Mutating a nanobody against a Fusobacterium phage-type protein

The target is a putative lactococcus phage M3 protein from Fusobacterium, or possibly one domain of it. The site spans strands, neighboring helices and loops, and mixes hydrophobic and charged side chains.

Target sequence: MRKRIDPQELVGKEFENKIGEKFKIVKYLFKEKTNHCFDVEFLETKNIQLGTLNQIRNGTCIDVVQKKKMKRLQRELDLRKRNRLVKQAKNVCHVPNNLKEKNVLAIDLSTTSTGIAYSQKGEIVRWKTIKAEDKDFRKRGAKIIEELVKILKKGKIDFVVLEDVYLGLNSSVLTMLSEVRGMLTYPLVKLNIDILIVPPVLWKHRIEGVPFHREEQKEFMMKKFLEYTGENPDSDDVADAYMMLRACLED

Starting binder, a 125-residue nanobody: EVQLLESGGGEVQPGGSLRLSCAASGFTISDYGMSWYRQAPGKQREWVSTITRKGETAYAESVKGRFTISRDNAKNTLYLQMSSLRAEDTAVYYCAKLPRGDFDDLDGGPSRHYWGQGTLVTVKP

The two are predicted to dock like this:
């Protein structure tokens, strides 16, 4: 049986939320349906804001002033990290300035869904998603590589751009992607096709307006793909391949 | 061979409306994605709207709900209906033919971006 409480009895009491912020109830305001609403004052910031009894009891009454400050600080730290990674990438990867003069294939390689984009005379004029299914990633990768080799053997590609593997992947995934990249590198060498391996942070830096958060980047690239091609992409992989090639064609 | 000729620009008061036209020749507009772009003085050319080969439409956030892209395949003409115009909409508006992505024929001539000469839209302050 639930105790009925007098919300005025809570006035003056101190609480701590899940992230350690201390506050007190300074005034009872009203009841909305079954939820009592209070003015609460956070002891560190002196910020007074609305808190519900449920928020107070479950520890989710968070100082809005401090939350806004922490979001701004996190954004500043993320930007500094990205700028450092771009500087490091520029030291080890140089995007050639003559790709507009070449027939270039950009490949966003994976074991299940691979995006490709092709440029001729500096203009991106073809793109495609290549998919494969198999429980065994090596068989899946081989199917994708077989399709890529058919394209490469047409003799119309002078240069290939590959996205470098993301080092934040767990070692199992990194190993798997490296094996599949090796399957592709062999025919590229045999066909005398020049290769650029470009870090994601570097090519994305060349594009204006790319969001800081990875989750938003996929939507951004798909919208830019539609803007530039007049087609909805059938995968985020083809949008990434297209945008990577566009970034490498620009100075 | 490919030509795009924009028309319908002019001066308009804030809140007013204009309809831009782009007459296309040398290709069939329903076979390609078509777009409008704009360039304000001293700024980079920016995307405004796209209509896909299938007739799907997309808009820049700044014009969503105010502008409508459409086409008349029989007249081979692209349109941009603009309403609730604002001073920041002042720009030269360009019609664009977008490339067509298909890997079946690498030997075919590439589909390229083509641009019209533009039509000036001025929204009075």
């Amino acid at each position: 049986m639930r105790k009925r409480i007098d919300p005025q009895e809570l006035v003056g009491k101190e609480f701590e939320n899940k992230i350690g912020e201390k506050f007190k109830i300074v005034k009872y305001l009203f009841k909305e349906k079954t939820n009592h609403c209070f003015d609460v004052e956070f002891l560190e910031t002196k910020n007074i804001q609305l808190g519900t009894l449920n928020q107070i009891r479950n520890g989710t009454c968070i100082d809005v002033v401090q939350k806004k400050k922490m979001k701004r600080l996190q954004r500043e730290l993320d930007l500094r990290k990205r700028n450092r990674l771009v500087k490091q990438a520029k030291n080890v990867c140089h995007v050639p300035n003559n790709l507009k003069e070449k027939n270039v294939l950009a490949i966003d390689l994976s074991t299940t869904s691979t995006g490709i984009a092709y440029s001729q005379k500096g203009e991106i004029v073809r793109w495609k998603t290549i998919k494969a299914e198999d429980k065994d990633f090596r068989k899946r990768g081989a199917k994708i590589i077989e399709e890529l080799v058919k394209i490469l053997k047409k003799g119309k590609i002078d240069f290939v751009v590959l996205e470098d593997v993301y080092l934040g992947l767990n070692s199992s995934v990194l190993t798997m992607l490296s094996e599949v990249r090796g399957m592709l590198t062999y025919p590229l060498v045999k066909l005398n096709i020049d290769i650029l391996i470009v870090p994601p942070v570097l090519w994305k830096h060349r594009i204006e307006g790319v969001p800081f958060h990875r989750e938003e980047q996929k939507e951004f690239m798909m919208k830019k793909f539609l803007e530039y091609t007049g087609e909805n992409p059938d995968s985020d992989d083809v949008a990434d391949a297209y945008m990577m090639l566009r970034a490498c064609l620009e100075d | 061979e490919v030509q795009l000729l924009e028309s319908g620009g002019g001066e308009v008061q804030p809140g007013g409306s204009l309809r831009l036209s782009c007459a296309a020749s040398g290709f069939t507009i329903s076979d390609y994605g078509m777009s409008w772009y704009r360039q304000a003085p001293g700024k980079q050319r920016e995307w405004v709207s796209t209509i896909t080969r299938k007739g799907e439409t997309a808009y820049a956030e700044s014009v969503k709900g105010r502008f409508t892209i459409s086409r008349d395949n029989a007249k081979n003409t692209l349109y941009l209906q603009m309403s609730s115009l604002r001073a920041e909409d002042t720009a030269v508006y360009y019609c664009a033919k977008l490339p067509r992505g298909d890997f079946d024929d690498l030997d075919g001539g590439p589909s390229r971006h083509y641009w019209g000469q533009g039509t000036l839209v001025t929204v009075k302050p």

Numbering is sequential along each chain and follows no antibody scheme. Every structure and binding verdict here is a computed prediction, not a measurement.

1. Q: Judge the F103H variant, in CDR3: does predicted binding drop? A: Yes, it drops. Binder F103 nestles among target L105, I116, Y118, R126, W127, K128 and I151, whereas histidine keeps only R126. Nearby backbone hydrogen bonds also rearrange. The smaller, more polar ring probably suits this largely hydrophobic pocket poorly, and the starting sequence remains the working design.

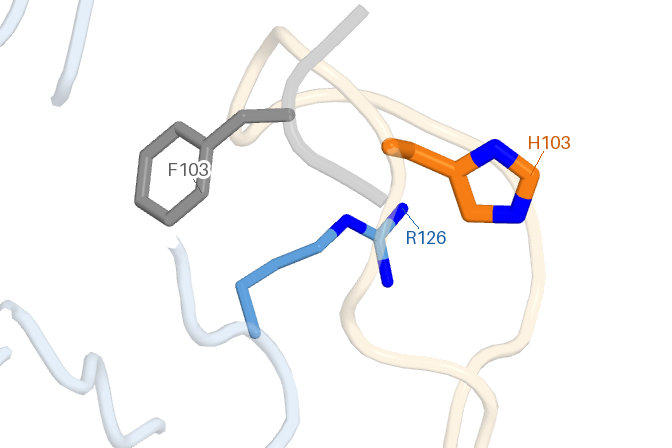
F103H beside target R126, with the old binder laid onto the new pose; close-ups show the old side chain in gray, the new one in orange and target residues in blue. Dashes in these pictures mark polar contacts in a single prediction; the text follows the consensus of the predictions, so the two can differ.

2. Q: Is the D102Y variant, also in CDR3, expected to hold onto the target as well as before? A: No, far less well. Binder D102 makes a backbone hydrogen bond with target R126, but with tyrosine the complex cannot be modelled reliably. A bulky ring may disrupt the loop here, though there is no dependable structure to show it. D102 stays.

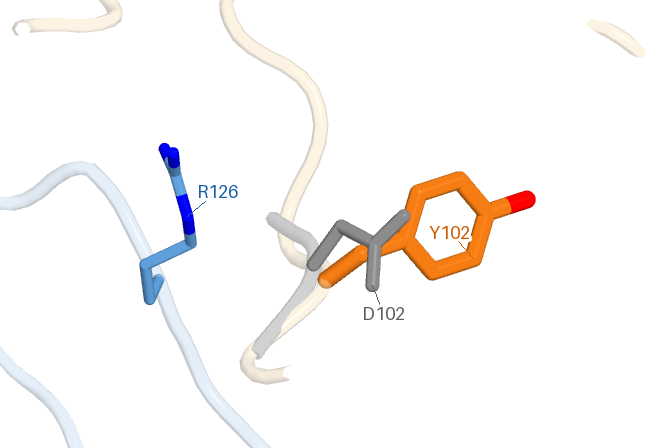
D102Y, shown with target R126.

3. Q: What's the binding verdict on L106M in CDR3? A: Favorable: stronger predicted binding. Leucine rests against target Y118, K154 and K156, and methionine keeps these while adding R126. Binder G101 also gains a backbone-to-backbone hydrogen bond with target V125. The longer, flexible side chain plausibly fits better between the aromatic ring and the nonpolar stems of the basic residues. L106M enters the working design.

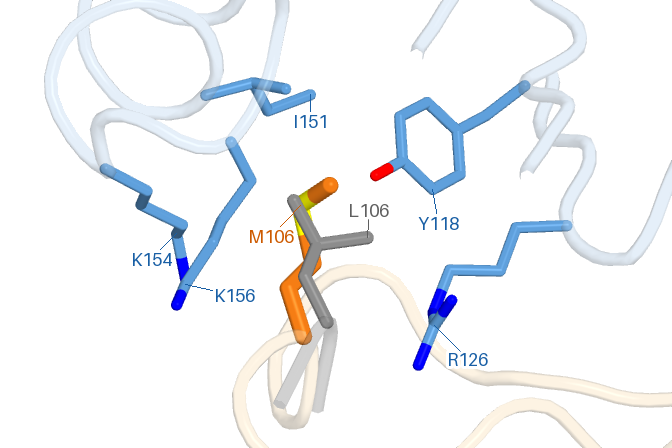
L106M among target Y118, R126, I151, K154 and K156.

4. Q: Give me a call on D105Y in CDR3: keep, cut, or indifferent? A: Cut; predicted binding worsens greatly. Binder D105 has a backbone hydrogen bond with target R126, and the tyrosine variant finds no trustworthy placement on the target. The aspartate may help shape the loop around that arginine, but this is only an inference.

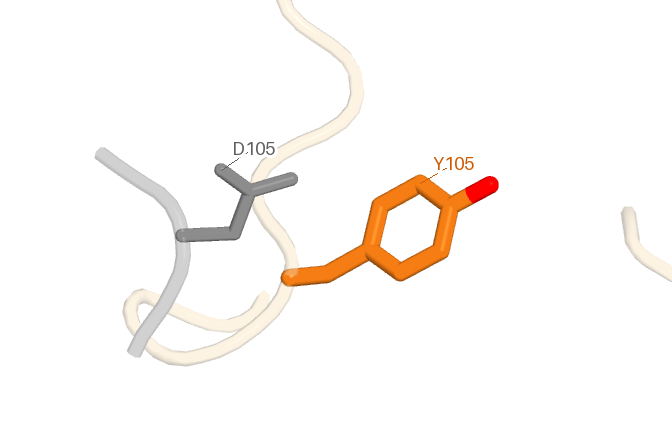
D105Y, with the variant laid onto the earlier design's pose.

5. Q: Judge the M106E variant: does modelled binding drop? A: Yes, sharply. Methionine's contacts with target Y118, R126, K154 and K156 vanish, and glutamate finds no lasting partner. Among other shifts, binder D107 loses its salt bridge to target K156. The nearby positive charges might seem to invite an acid, but this position appears to need nonpolar packing. M106 stays.

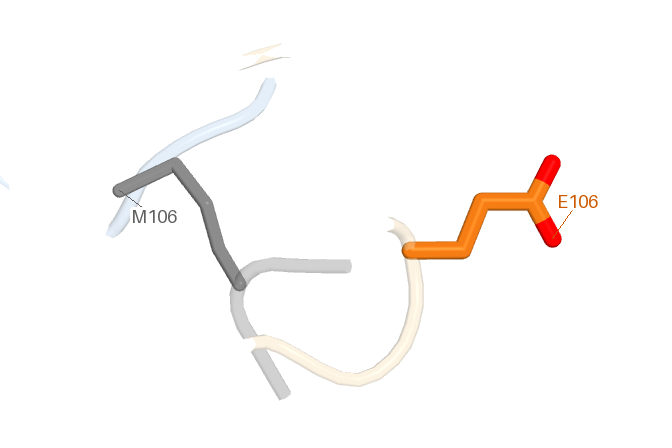
M106E, with the old binder laid onto the new pose.

6. Q: Does the M106D variant hold on as well as the working design? A: No, its predicted hold is much weaker. Of methionine's partners, aspartate only grazes target K154. Binder D104 gains a salt bridge to target K128, but binder F103 loses target L105, and binder D105 loses its bond to target R126. As with glutamate, a charge seems a poor substitute for hydrophobic surface, so methionine is retained.

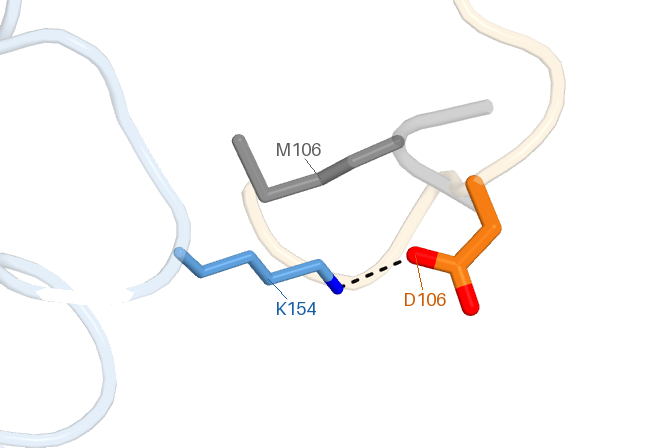
M106D near target K154, with the old binder laid onto the new pose.

7. Q: What's the binding verdict on R100S in CDR3? A: Unfavorable: much weaker predicted binding. Arginine only brushes target V125, W127 and E231, and serine likewise skims V125 and R126, so direct contacts hardly explain the size of the loss. Elsewhere, binder G101 loses its bond to target V125, binder A58 leaves target L226, and binder M106 trades target R126 for I157. R100 may support the loop's position indirectly, and it stays.

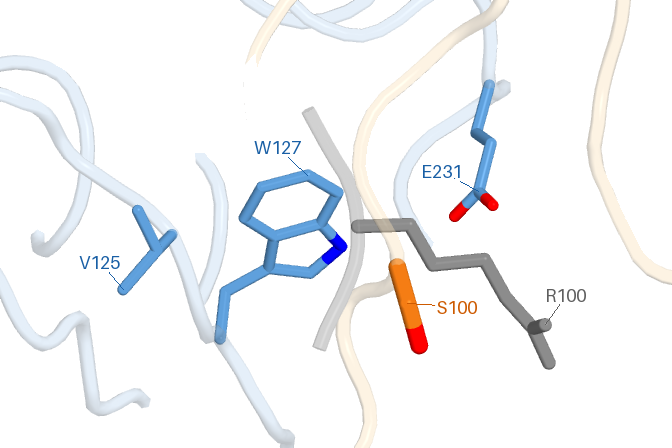
R100S with target V125, W127 and E231.

8. Q: Give me a call on R112Y in CDR3: keep, cut, or indifferent? A: Keep; computed binding improves. Arginine forms a salt bridge with target E123. Tyrosine gives that up, but lies against target Q120, E123 and V125 and hydrogen-bonds to Q120. A broad ring with a polar tip probably offers more here than the charge pair does. The working design now carries L106M/R112Y.

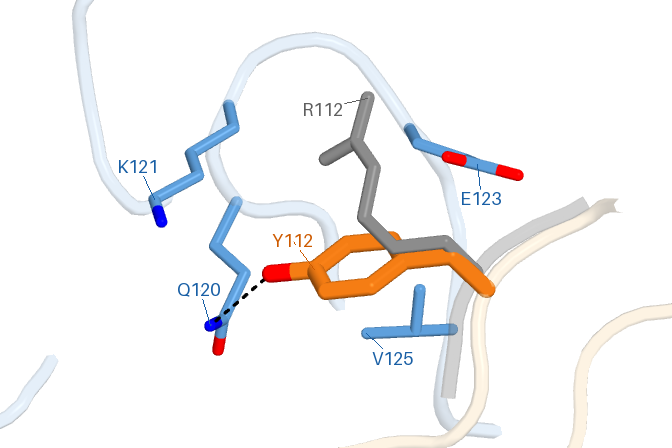
R112Y with target Q120, K121, E123 and V125.

9. Q: Judge the P110Q variant, in CDR3: does predicted binding drop? A: Yes, it drops. Proline sits against target Q120 and V125, while glutamine makes no consistent contact. Binder G101, F103 and G108 lose backbone hydrogen bonds to the target, although binder M106 and S111 gain bonds to target R126. The loop seems to settle less favorably with glutamine, and P110 stays.

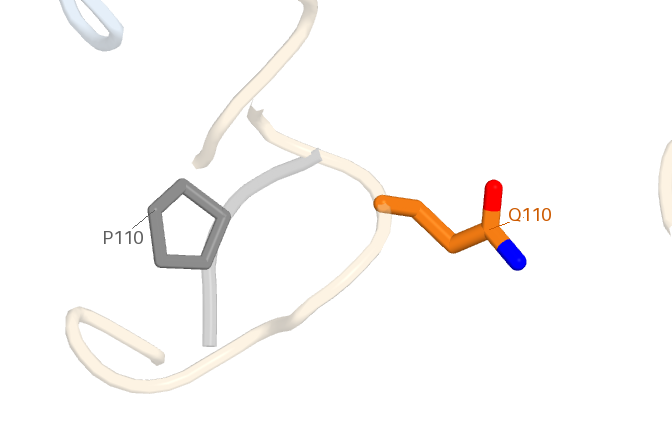
P110Q, with the old binder laid onto the new pose.

10. Q: Is the S35Y variant, in CDR1, expected to hold on as well as before? A: No, far less well. Serine lightly touches target E227, tyrosine has no stable target partner, and binder F103 loses its backbone hydrogen bond to target K154. These changes explain little of so large a fall. The ring may crowd neighboring binder residues that support CDR3. S35 stays.

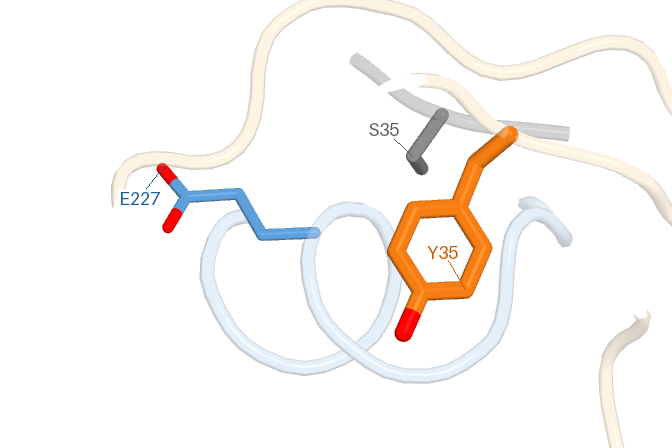
S35Y, shown with target E227.

11. Q: What's the binding verdict on H113S in CDR3? A: Favorable: stronger modelled binding. In the working design, histidine has a backbone hydrogen bond with target E123. Serine preserves it and adds a side-chain hydrogen bond to the same residue, while binder Y112 gains contact with target K121. A small hydroxyl likely suits the carboxylate and leaves the neighboring ring room to settle. H113S is carried forward.

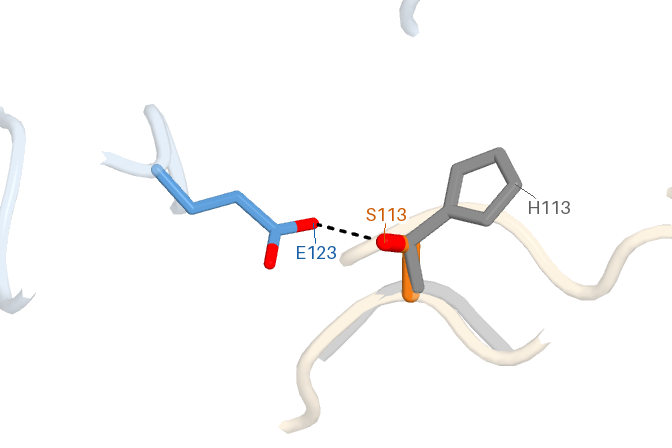
H113S beside target E123.

12. Q: Give me a call on P110M: keep, cut, or indifferent? A: Indifferent; predicted binding is about flat. Like glutamine, methionine loses proline's contacts with target Q120 and V125, and binder F103 and G108 again lose backbone bonds. This time, however, binder G101 keeps its bond, binder R100 gains a salt bridge to target E231, and binder Y112 gains packing against target Q120. These differences may offset the losses. The working design retains proline.

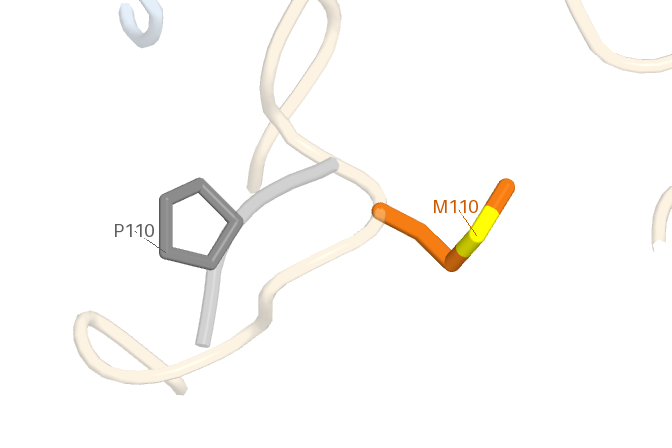
P110M, with the old binder laid onto the new pose.

13. Q: Judge the G108D variant, in CDR3: does computed binding drop? A: No, it holds roughly steady. Glycine and aspartate both make a backbone hydrogen bond with target R126. The added carboxylate gains no target partner and apparently disturbs little. With no clear advantage to the mutation, G108 stays.

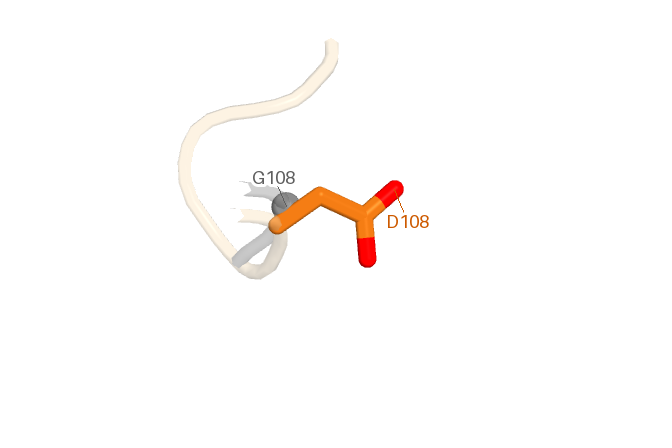
Close-up of G108D.

14. Q: Does the G101K variant, in CDR3, still hold onto the target as well as before? A: No, it is predicted to hold on far less well. Glycine pairs its backbone with that of target V125, and the lysine variant yields no reliable bound arrangement. Such a close approach may depend on glycine's small size or flexibility, so G101 remains.

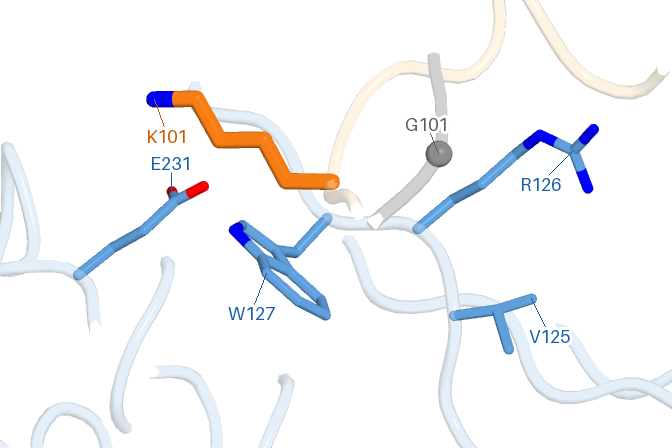
G101K with target V125, R126, W127 and E231, the variant laid onto the earlier design's pose.

15. Q: What's the binding verdict on F103E? A: Unfavorable: much weaker predicted binding. Glutamate keeps neither phenylalanine's packing against target L105, I116, Y118, R126, W127, K128 and I151 nor its backbone bond to K154. Binder P99, G101 and D102 lose contacts too. Together with the histidine result, this suggests that the pocket prefers a large nonpolar side chain. F103 stays.

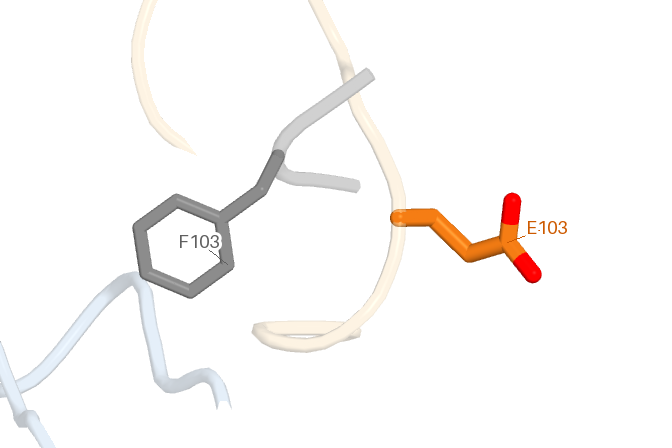
F103E, with the old binder laid onto the new pose.

The best design overall is L106M/R112Y/H113S. It is predicted to bind far better than the start, and its interface is modelled with confidence.

Final sequence: EVQLLESGGGEVQPGGSLRLSCAASGFTISDYGMSWYRQAPGKQREWVSTITRKGETAYAESVKGRFTISRDNAKNTLYLQMSSLRAEDTAVYYCAKLPRGDFDDMDGGPSYSYWGQGTLVTVKP

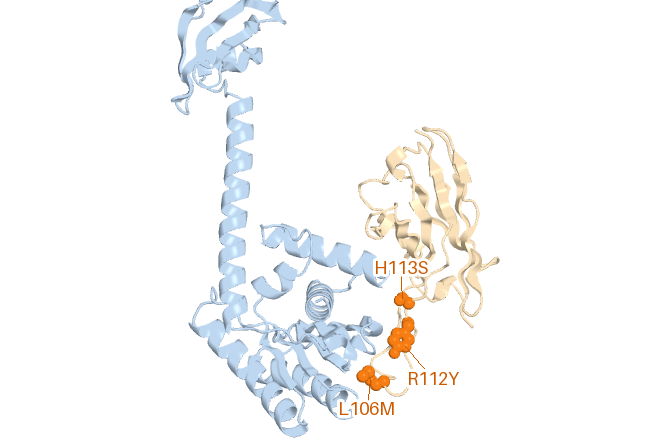
The whole final complex, with the target in pale blue, the binder in pale orange and the side chains of L106M/R112Y/H113S as orange spheres.

The predictions favor a binder that grips this target mainly through CDR3. They call for a nonpolar ring at binder position 103, in the pocket around target I116, Y118 and I151, and a flexible hydrophobic side chain at binder 106. Tyrosine at binder 112 combines packing with a hydrogen bond to target Q120, and serine at binder 113 offers a small donor to target E123. Binder G101 pairs with target V125, while binder D102, D105 and G108 make backbone hydrogen bonds with target R126. Salt bridges from binder D107 and R53 to target K156 and E231, respectively, flank this core, though no variant mutates them.

The predictions disfavor histidine or glutamate at binder 103, acids at 106, tyrosine at 35, 102 or 105, lysine at 101, serine at 100 and glutamine at 110. Aspartate at 108 and methionine at 110 are tolerated without benefit. Overall, they favor adding packing and hydrogen bonds while preserving the loop's backbone contacts, over simply matching the target's charges.